Side-chain swaps in a nanobody against a bacterial Hsp20 protein

The target is a bacterial member of the Hsp20/alpha crystallin family: MVSDFNRLQQQMRRLMEDMVHQLSPRFLLDQRVWYPQMDIMETPQAFVILADASGLKKNEIQVTIKKNLVYLYGRRERPSTPETMRFLQMEIEYGSFERVFQLPVLINEDKIEAQYQDGLLTITLPKKPTQAKTIPIK

The starting design is a nanobody (VHH): QVQLQESGGGLVQPGGSLRLSCAASGDISSILAVGWYRQSPGKQRELVATIFDDIDINHVYSVKGRFTISRENAKNAWYLQMNSLKPEDTGVYYCHAYLSGGLSSWGQGTQVTVSS

Co-folded model of the target and the binder:
Amino acid sequence: MVSDFNRLQQQMRRLMEDMVHQLSPRFLLDQRVWYPQMDIMETPQAFVILADASGLKKNEIQVTIKKNLVYLYGRRERPSTPETMRFLQMEIEYGSFERVFQLPVLINEDKIEAQYQDGLLTITLPKKPTQAKTIPIK
Amino acid sequence: QVQLQESGGGLVQPGGSLRLSCAASGDISSILAVGWYRQSPGKQRELVATIFDDIDINHVYSVKGRFTISRENAKNAWYLQMNSLKPEDTGVYYCHAYLSGGLSSWGQGTQVTVSS
């Protein structure tokens, strides 16, 4: 009885640790692949992903869900600059990114919502309802 | 742990085709998604295509419609079919796997050269 709740908590902790690991400096090992910083939050009804993704093109954001796996893709292009301009500092990262997350429970794929506003990408992933069963006595 | 090994690179004329293979060994059940990246001389490594389990997800605009990613039914290999190759497709192609536990794995890379 205690094992089911503890298993869920352990799965959630592992998922959060996995996502922190994906956001760590280790993604800079032997090549530089840009991706936005992200938070993952849980409410009783849903998981919510929040990405700091300013400059993304809405028509190139892709969210794909299968079972408990989430795939995110986006692309940020460098703005055009005049020929008479030279850079004195260049720190902003551009390009395509992808991220894969594994959630601890199944998601209601029909009710997923994604919103991109003010440079923030918000993805709401509703959990599948838990069904209670009543056993008839005859 | 997962180990990846690419093969199938080589020299090809413009307009030609190549099929890259990525063979995986180790904990295959931990693999969540597989993608191909490429790195041209003097450029950053860039995403070419990703397959999410059994769904082909092609994300790089410059290769859309020319490259197809697929998975072998034996479950230990992934392929990148590259058609209508152009000189700008020249580079080292890397297989990449997303793993459960927040880890990832890279292959050693295979050289593709498209020379006119």

Residues are numbered sequentially along each chain, not by an antibody scheme. Every structure and binding verdict here comes from computation, not experiment.

The nanobody sits mainly against the target's strands. Its CDR1 residue Leu32 rests on target Leu69, Val100 and Gln102. In CDR2, Phe52 covers target Thr64, Leu69 and Tyr71, Ile57 leans on Tyr71, and Asp53 and Asp54 form salt bridges with Lys66. Target Glu98 takes hydrogen bonds from binder Tyr37, Thr50 and Tyr98, while framework Leu47 lies against it and target Tyr73. Each variant is made from, and compared with, the best design so far, called the incumbent.

If we make Ala33→Asp in CDR1, do we lose affinity?

Result: Yes, predicted affinity falls steeply. Ala33 only grazes target Val100, and with aspartate the model finds no convincing way to dock the binder. A charge beside that hydrophobic side chain probably gives up water without gaining a partner.

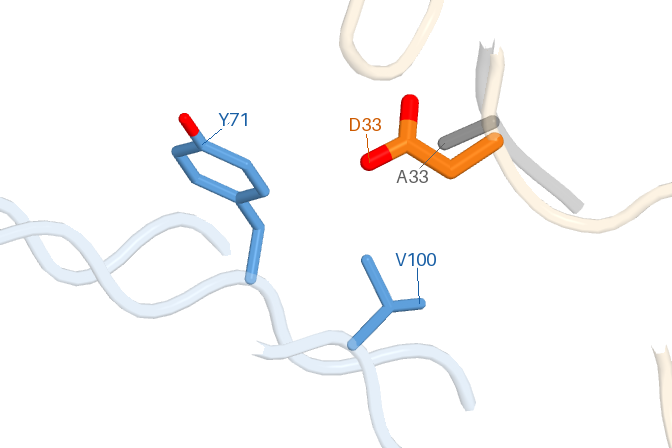
Ala33→Asp laid onto the earlier pose near target Tyr71 and Val100, with the old side chain gray, the new one orange and target residues blue. These views use one predicted model apiece and draw its polar contacts as dashes; the discussion ignores those that don't recur across predictions.

Suppose Ile57→Phe were present in CDR2. Would the nanobody become a poorer binder?

Result: No, it is predicted to be a better one, and it becomes the incumbent. Isoleucine touches target Tyr71, whereas phenylalanine reaches Gln62 as well, so a flat ring may cover this surface more fully. The pose shifts, and binder Tyr98 trades a hydrogen bond to target Glu98 for contact with Arg99.

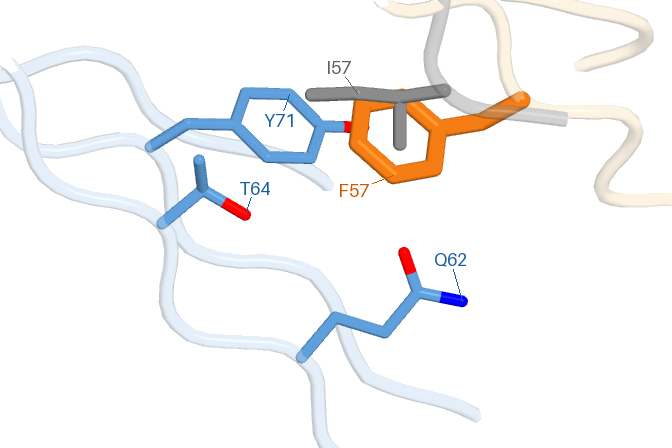
Ile57→Phe with target Gln62, Thr64 and Tyr71.

Consider Ile28→Val in CDR1. Does it raise, lower or preserve binding?

Result: It roughly preserves predicted binding, and the incumbent stays. Neither side chain makes lasting contact with the target, which may be why one carbon fewer matters so little.

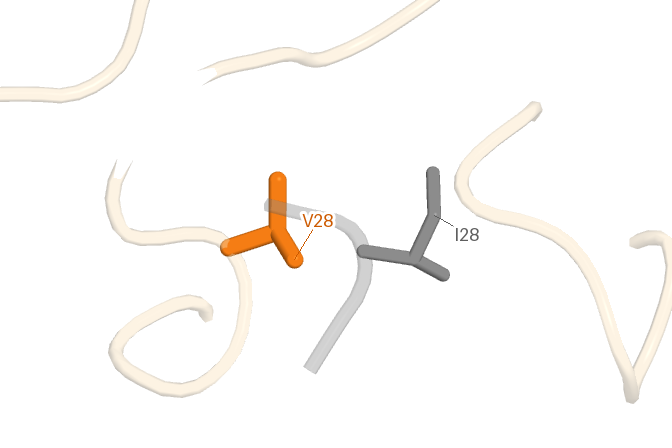
Ile28→Val, with no target residue near enough to draw.

I need a binder at least as good as the incumbent. Does Asp53→Thr in CDR2 clear that bar?

Result: No, it is predicted to fall far short. Asp53 lies against target Lys66 and pairs with its positive charge, while the threonine variant has no dependable placement. A neutral hydroxyl cannot make that salt bridge, which likely anchors the loop.

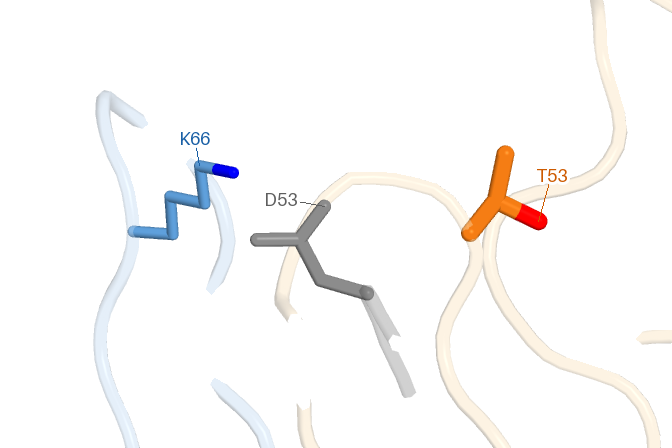
Asp53→Thr laid onto the earlier pose beside target Lys66.

Would a variant with His59→Tyr in CDR2 and Gly101→Gln in CDR3 be a stronger or a weaker candidate?

Result: Much weaker, by prediction. His59 nestles against target Tyr71 and Tyr73, hydrogen-bonding to the first and, through backbone, to the second. Tyrosine keeps no steady contact. Gly101 skims target Gln102, and its replacement merely skims Arg26. As the pose moves, binder Asn58 picks up target Tyr71, but Phe57 loses Gln62. The lost histidine contacts look costly, though the two swaps cannot be judged separately here.

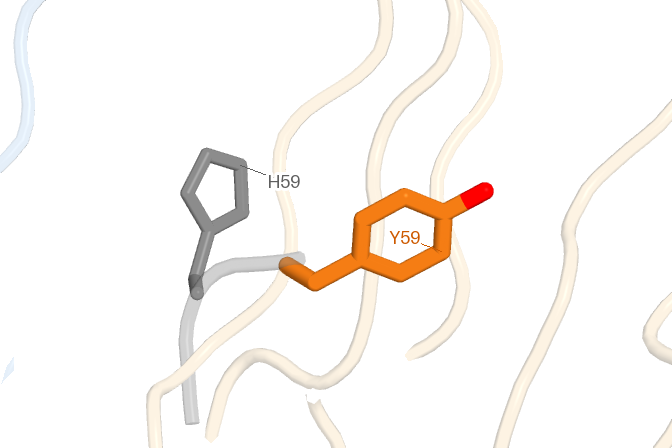
His59→Tyr, with the old binder laid onto the new pose and no target residue near enough to draw.

If we make His59→Leu alone, do we lose affinity?

Result: Yes, computed affinity falls. Leucine holds neither target tyrosine, and binder Phe57 and Tyr98 lose their contacts with target Gln62 and Arg99. Since neither replacement engages the target, histidine's compact, polar ring seems to suit this spot.

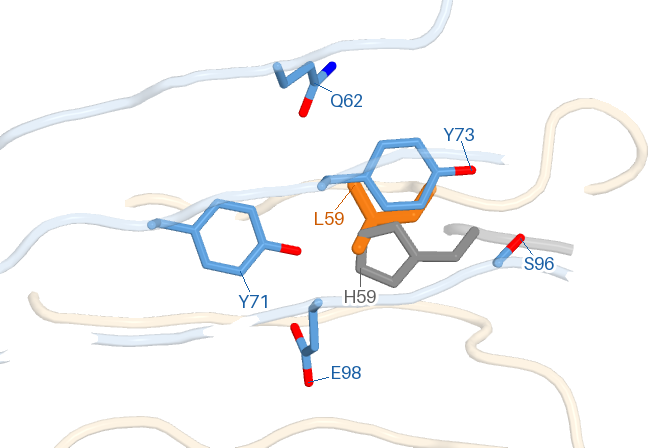
His59→Leu with target Gln62, Tyr71, Tyr73, Ser96 and Glu98.

Suppose Ser104→His were present in CDR3. Would the nanobody become a poorer binder?

Result: Yes, a far poorer one in the model. Serine just brushes target Gln22, yet the histidine variant cannot be docked with confidence. The larger ring might crowd its surroundings, but so faint a contact does not explain the drop.

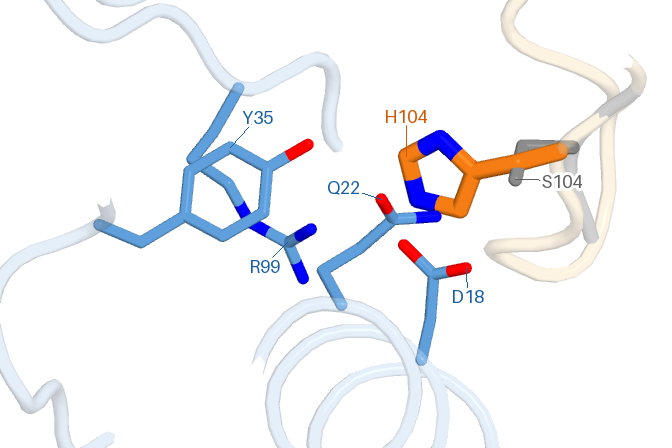
Ser104→His laid onto the earlier pose near target Asp18, Gln22, Tyr35 and Arg99.

Consider Thr50→Ile in CDR2. Does it raise, lower or preserve binding?

Result: It lowers predicted binding sharply. Thr50 fits against target Tyr71 and Glu98 and hydrogen-bonds to the glutamate. With isoleucine, no reliable complex emerges. It keeps threonine's branching but adds bulk and lacks the hydroxyl, probably leaving a greasy group against a charge.

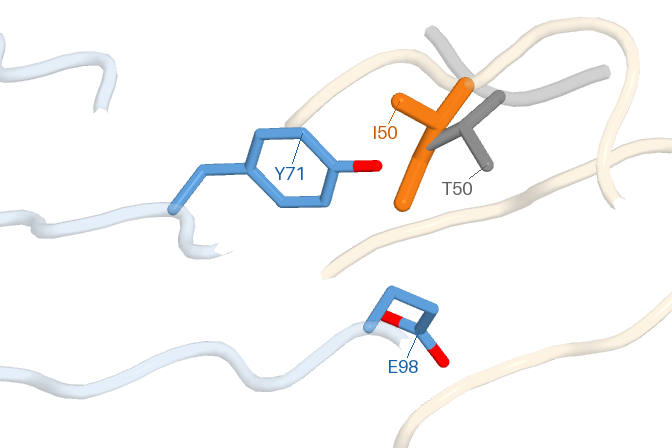
Thr50→Ile with target Tyr71 and Glu98.

I need to equal the incumbent at least. Does Phe57→His clear that bar?

Result: Yes, it about matches it in predicted binding, without displacing it. In a shifted pose, histidine touches target Thr64 instead of Gln62 and Tyr71. Binder His59 loosens its hold on the target tyrosines, while Val60 meets target Tyr73 and Tyr98 regains its hydrogen bond to target Glu98. Either ring seems workable at 57, though the contacts differ.

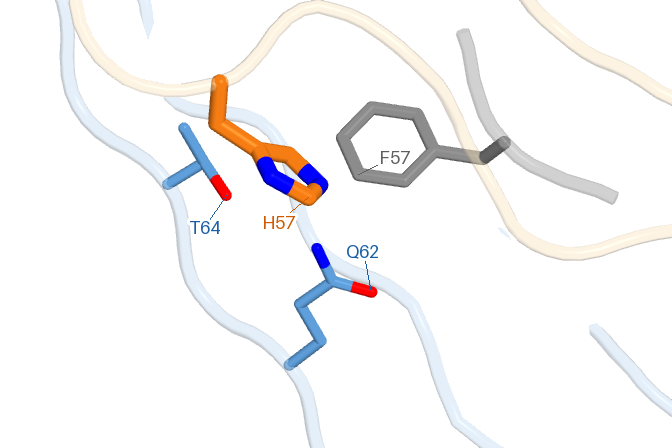
Phe57→His near target Gln62 and Thr64, with the old binder laid onto the new pose.

Would the His96→Gln variant, in CDR3, be a stronger or a weaker candidate?

Result: Weaker, the prediction suggests. Neither residue touches the target steadily. The pose shifts, adding a salt bridge from binder Asp54 to target Lys66 and a hydrogen bond from binder Tyr98 to target Glu98, while Tyr98 leaves target Arg99. These changes offer no clear reason for the decline.

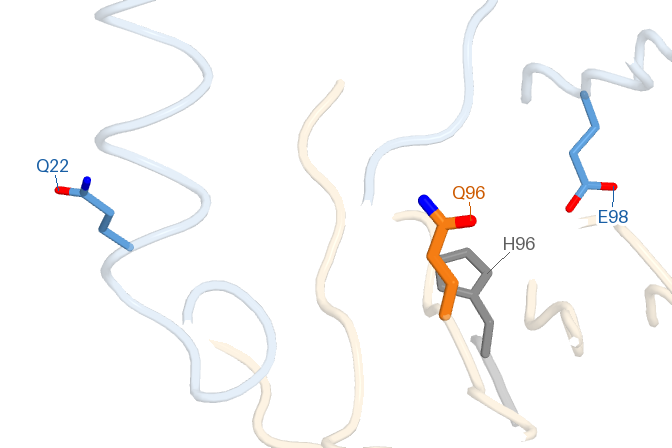
His96→Gln with target Gln22 and Glu98.

If we make Thr50→Arg, do we lose affinity?

Result: Yes, modelled affinity falls heavily. Arginine replaces threonine's hydrogen bond to target Glu98 with a salt bridge, but gives up Tyr71. The binder shifts: its Phe57 reaches target Lys66, while Leu32 loses Val100 and Gln102, and Phe52 loses Thr64. Taken with isoleucine, this suggests the site needs a small polar residue, and that a matching charge cannot make up for excess bulk.

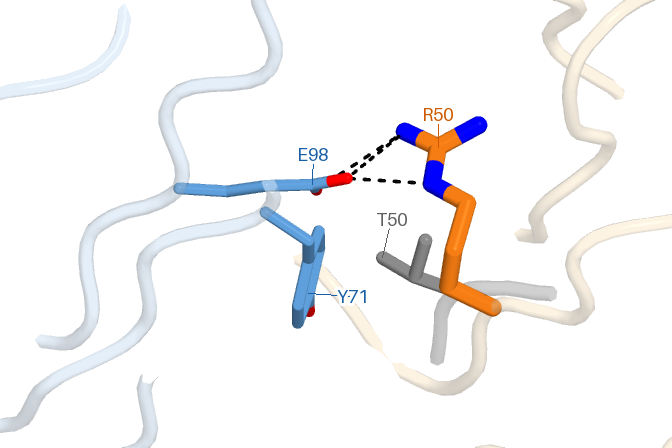
Thr50→Arg with target Tyr71 and Glu98.

Suppose Tyr98→Pro were present in CDR3. Would the nanobody become a poorer binder?

Result: No, it is expected to be a better one, and it becomes the incumbent. Tyrosine hydrogen-bonds to the backbone of target Glu98 and lies along Glu98, Arg99 and Val100. Proline keeps only the packing against Glu98 and Val100.

In the shifted pose, binder Thr50 hydrogen-bonds to target Tyr71, His96 to Glu98, and Asp54 pairs with Lys66. Meanwhile binder Leu32 leaves target Gln102, and Tyr37's hydrogen bond and Thr50's packing with Glu98 lapse. A compact, rigid proline may steady the loop and let its neighbors settle differently.

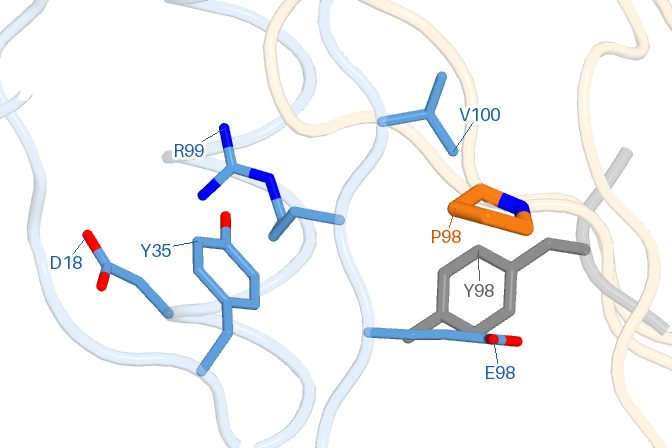
Tyr98→Pro with target Asp18, Tyr35, Glu98, Arg99 and Val100.

Consider Asp56→Val in CDR2 together with Leu103→Gly in CDR3. Does the pair raise, lower or preserve binding?

Result: It raises predicted binding, and both swaps enter the incumbent. Position 56 has no lasting target contact before or after. Leu103 grazes target Arg13, whereas glycine makes a backbone hydrogen bond to target Tyr35, perhaps because it lets the loop approach more closely.

Binder Ala33 now touches target Tyr71, Leu47 reaches Ser96, and Tyr37 regains its bond to Glu98 while leaving Val33. Binder His59 loses its bond to target Tyr71, and His96 its packing against Glu98. Neither swap is tested alone, so the gain belongs to the pair.

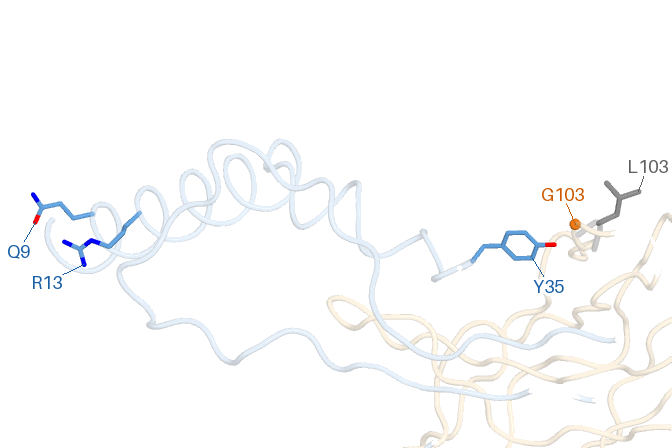
Leu103→Gly with target Gln9, Arg13 and Tyr35.

I need a binder no worse than this incumbent. Does Phe52→Leu in CDR2 clear that bar?

Result: No, its predicted binding falls short. Phe52 spans target Thr64, Leu69, Val70 and Tyr71, while leucine reaches only Tyr71 and Val100. The pose shifts, binder Ala33 loses target Tyr71, Tyr37 loses its bond to Glu98, and binder Arg45 comes near the like-charged target Arg32. Leucine is hydrophobic but apparently lacks the breadth to cover this patch.

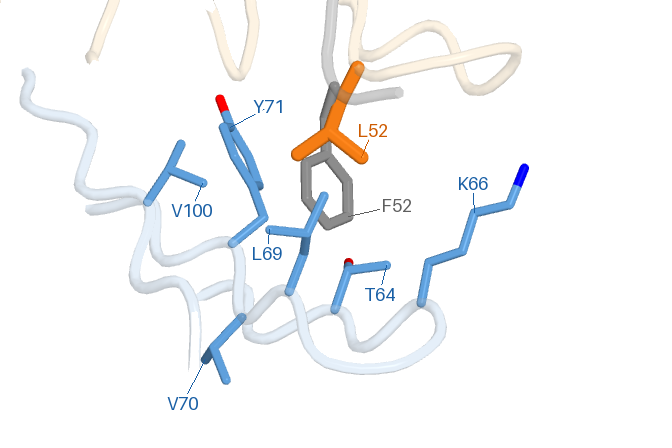
Phe52→Leu with target Thr64, Lys66, Leu69, Val70, Tyr71 and Val100.

Would the Phe52→Gln variant be a stronger or a weaker candidate?

Result: Far weaker, according to the model, which cannot place it credibly. Glutamine offers neither a ring nor much nonpolar surface to the patch around target Leu69 and Tyr71. Since leucine costs less, both shape and hydrophobicity probably matter.

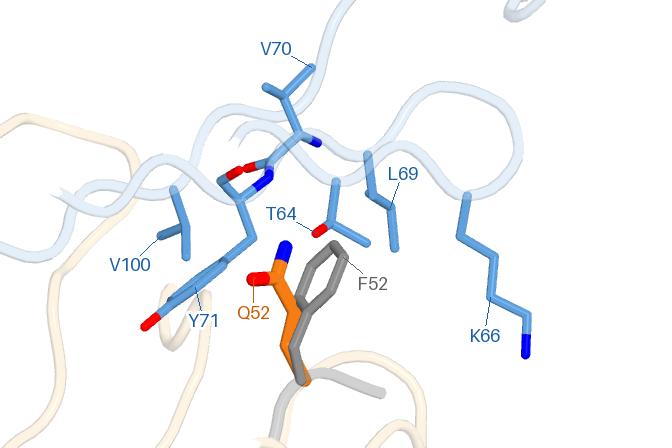
Phe52→Gln laid onto the earlier pose near target Thr64, Lys66, Leu69, Val70, Tyr71 and Val100.

The best design overall carries Asp56→Val, Ile57→Phe, Tyr98→Pro and Leu103→Gly. It is predicted to bind far better than the start, with a confidently modelled interface.

Its sequence is: QVQLQESGGGLVQPGGSLRLSCAASGDISSILAVGWYRQSPGKQRELVATIFDDIVFNHVYSVKGRFTISRENAKNAWYLQMNSLKPEDTGVYYCHAPLSGGGSSWGQGTQVTVSS

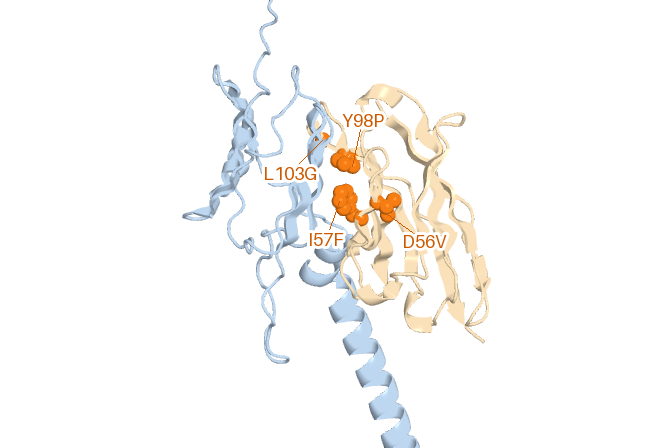
The final complex, with the target pale blue, the binder pale orange and side chains that differ from the start as orange spheres.

What does this target want from a binder?

The predictions favor aromatic cover for the strands around target Leu69 and Tyr71, from phenylalanine at binder position 52 and a ring at 57, with Leu32 and Ala33 alongside. They favor aspartate at 53 facing target Lys66, joined by Asp54, and histidine at 59 against target Tyr73. Target Glu98 is best met by small, polar Thr50, with further hydrogen bonds from binder Tyr37 and His96. In CDR3 they favor proline at 98 against target Glu98 and Val100, and glycine at 103 beside target Tyr35, though the glycine is tested only with Val56.

The predictions argue against aspartate at binder position 33, larger side chains at 50, dropping the ring at 52 or the charge at 53, tyrosine or leucine at 59, glutamine at 96 and histidine at 104. Even positions with little target contact can be sensitive, and a new salt bridge may not repay the packing it disrupts.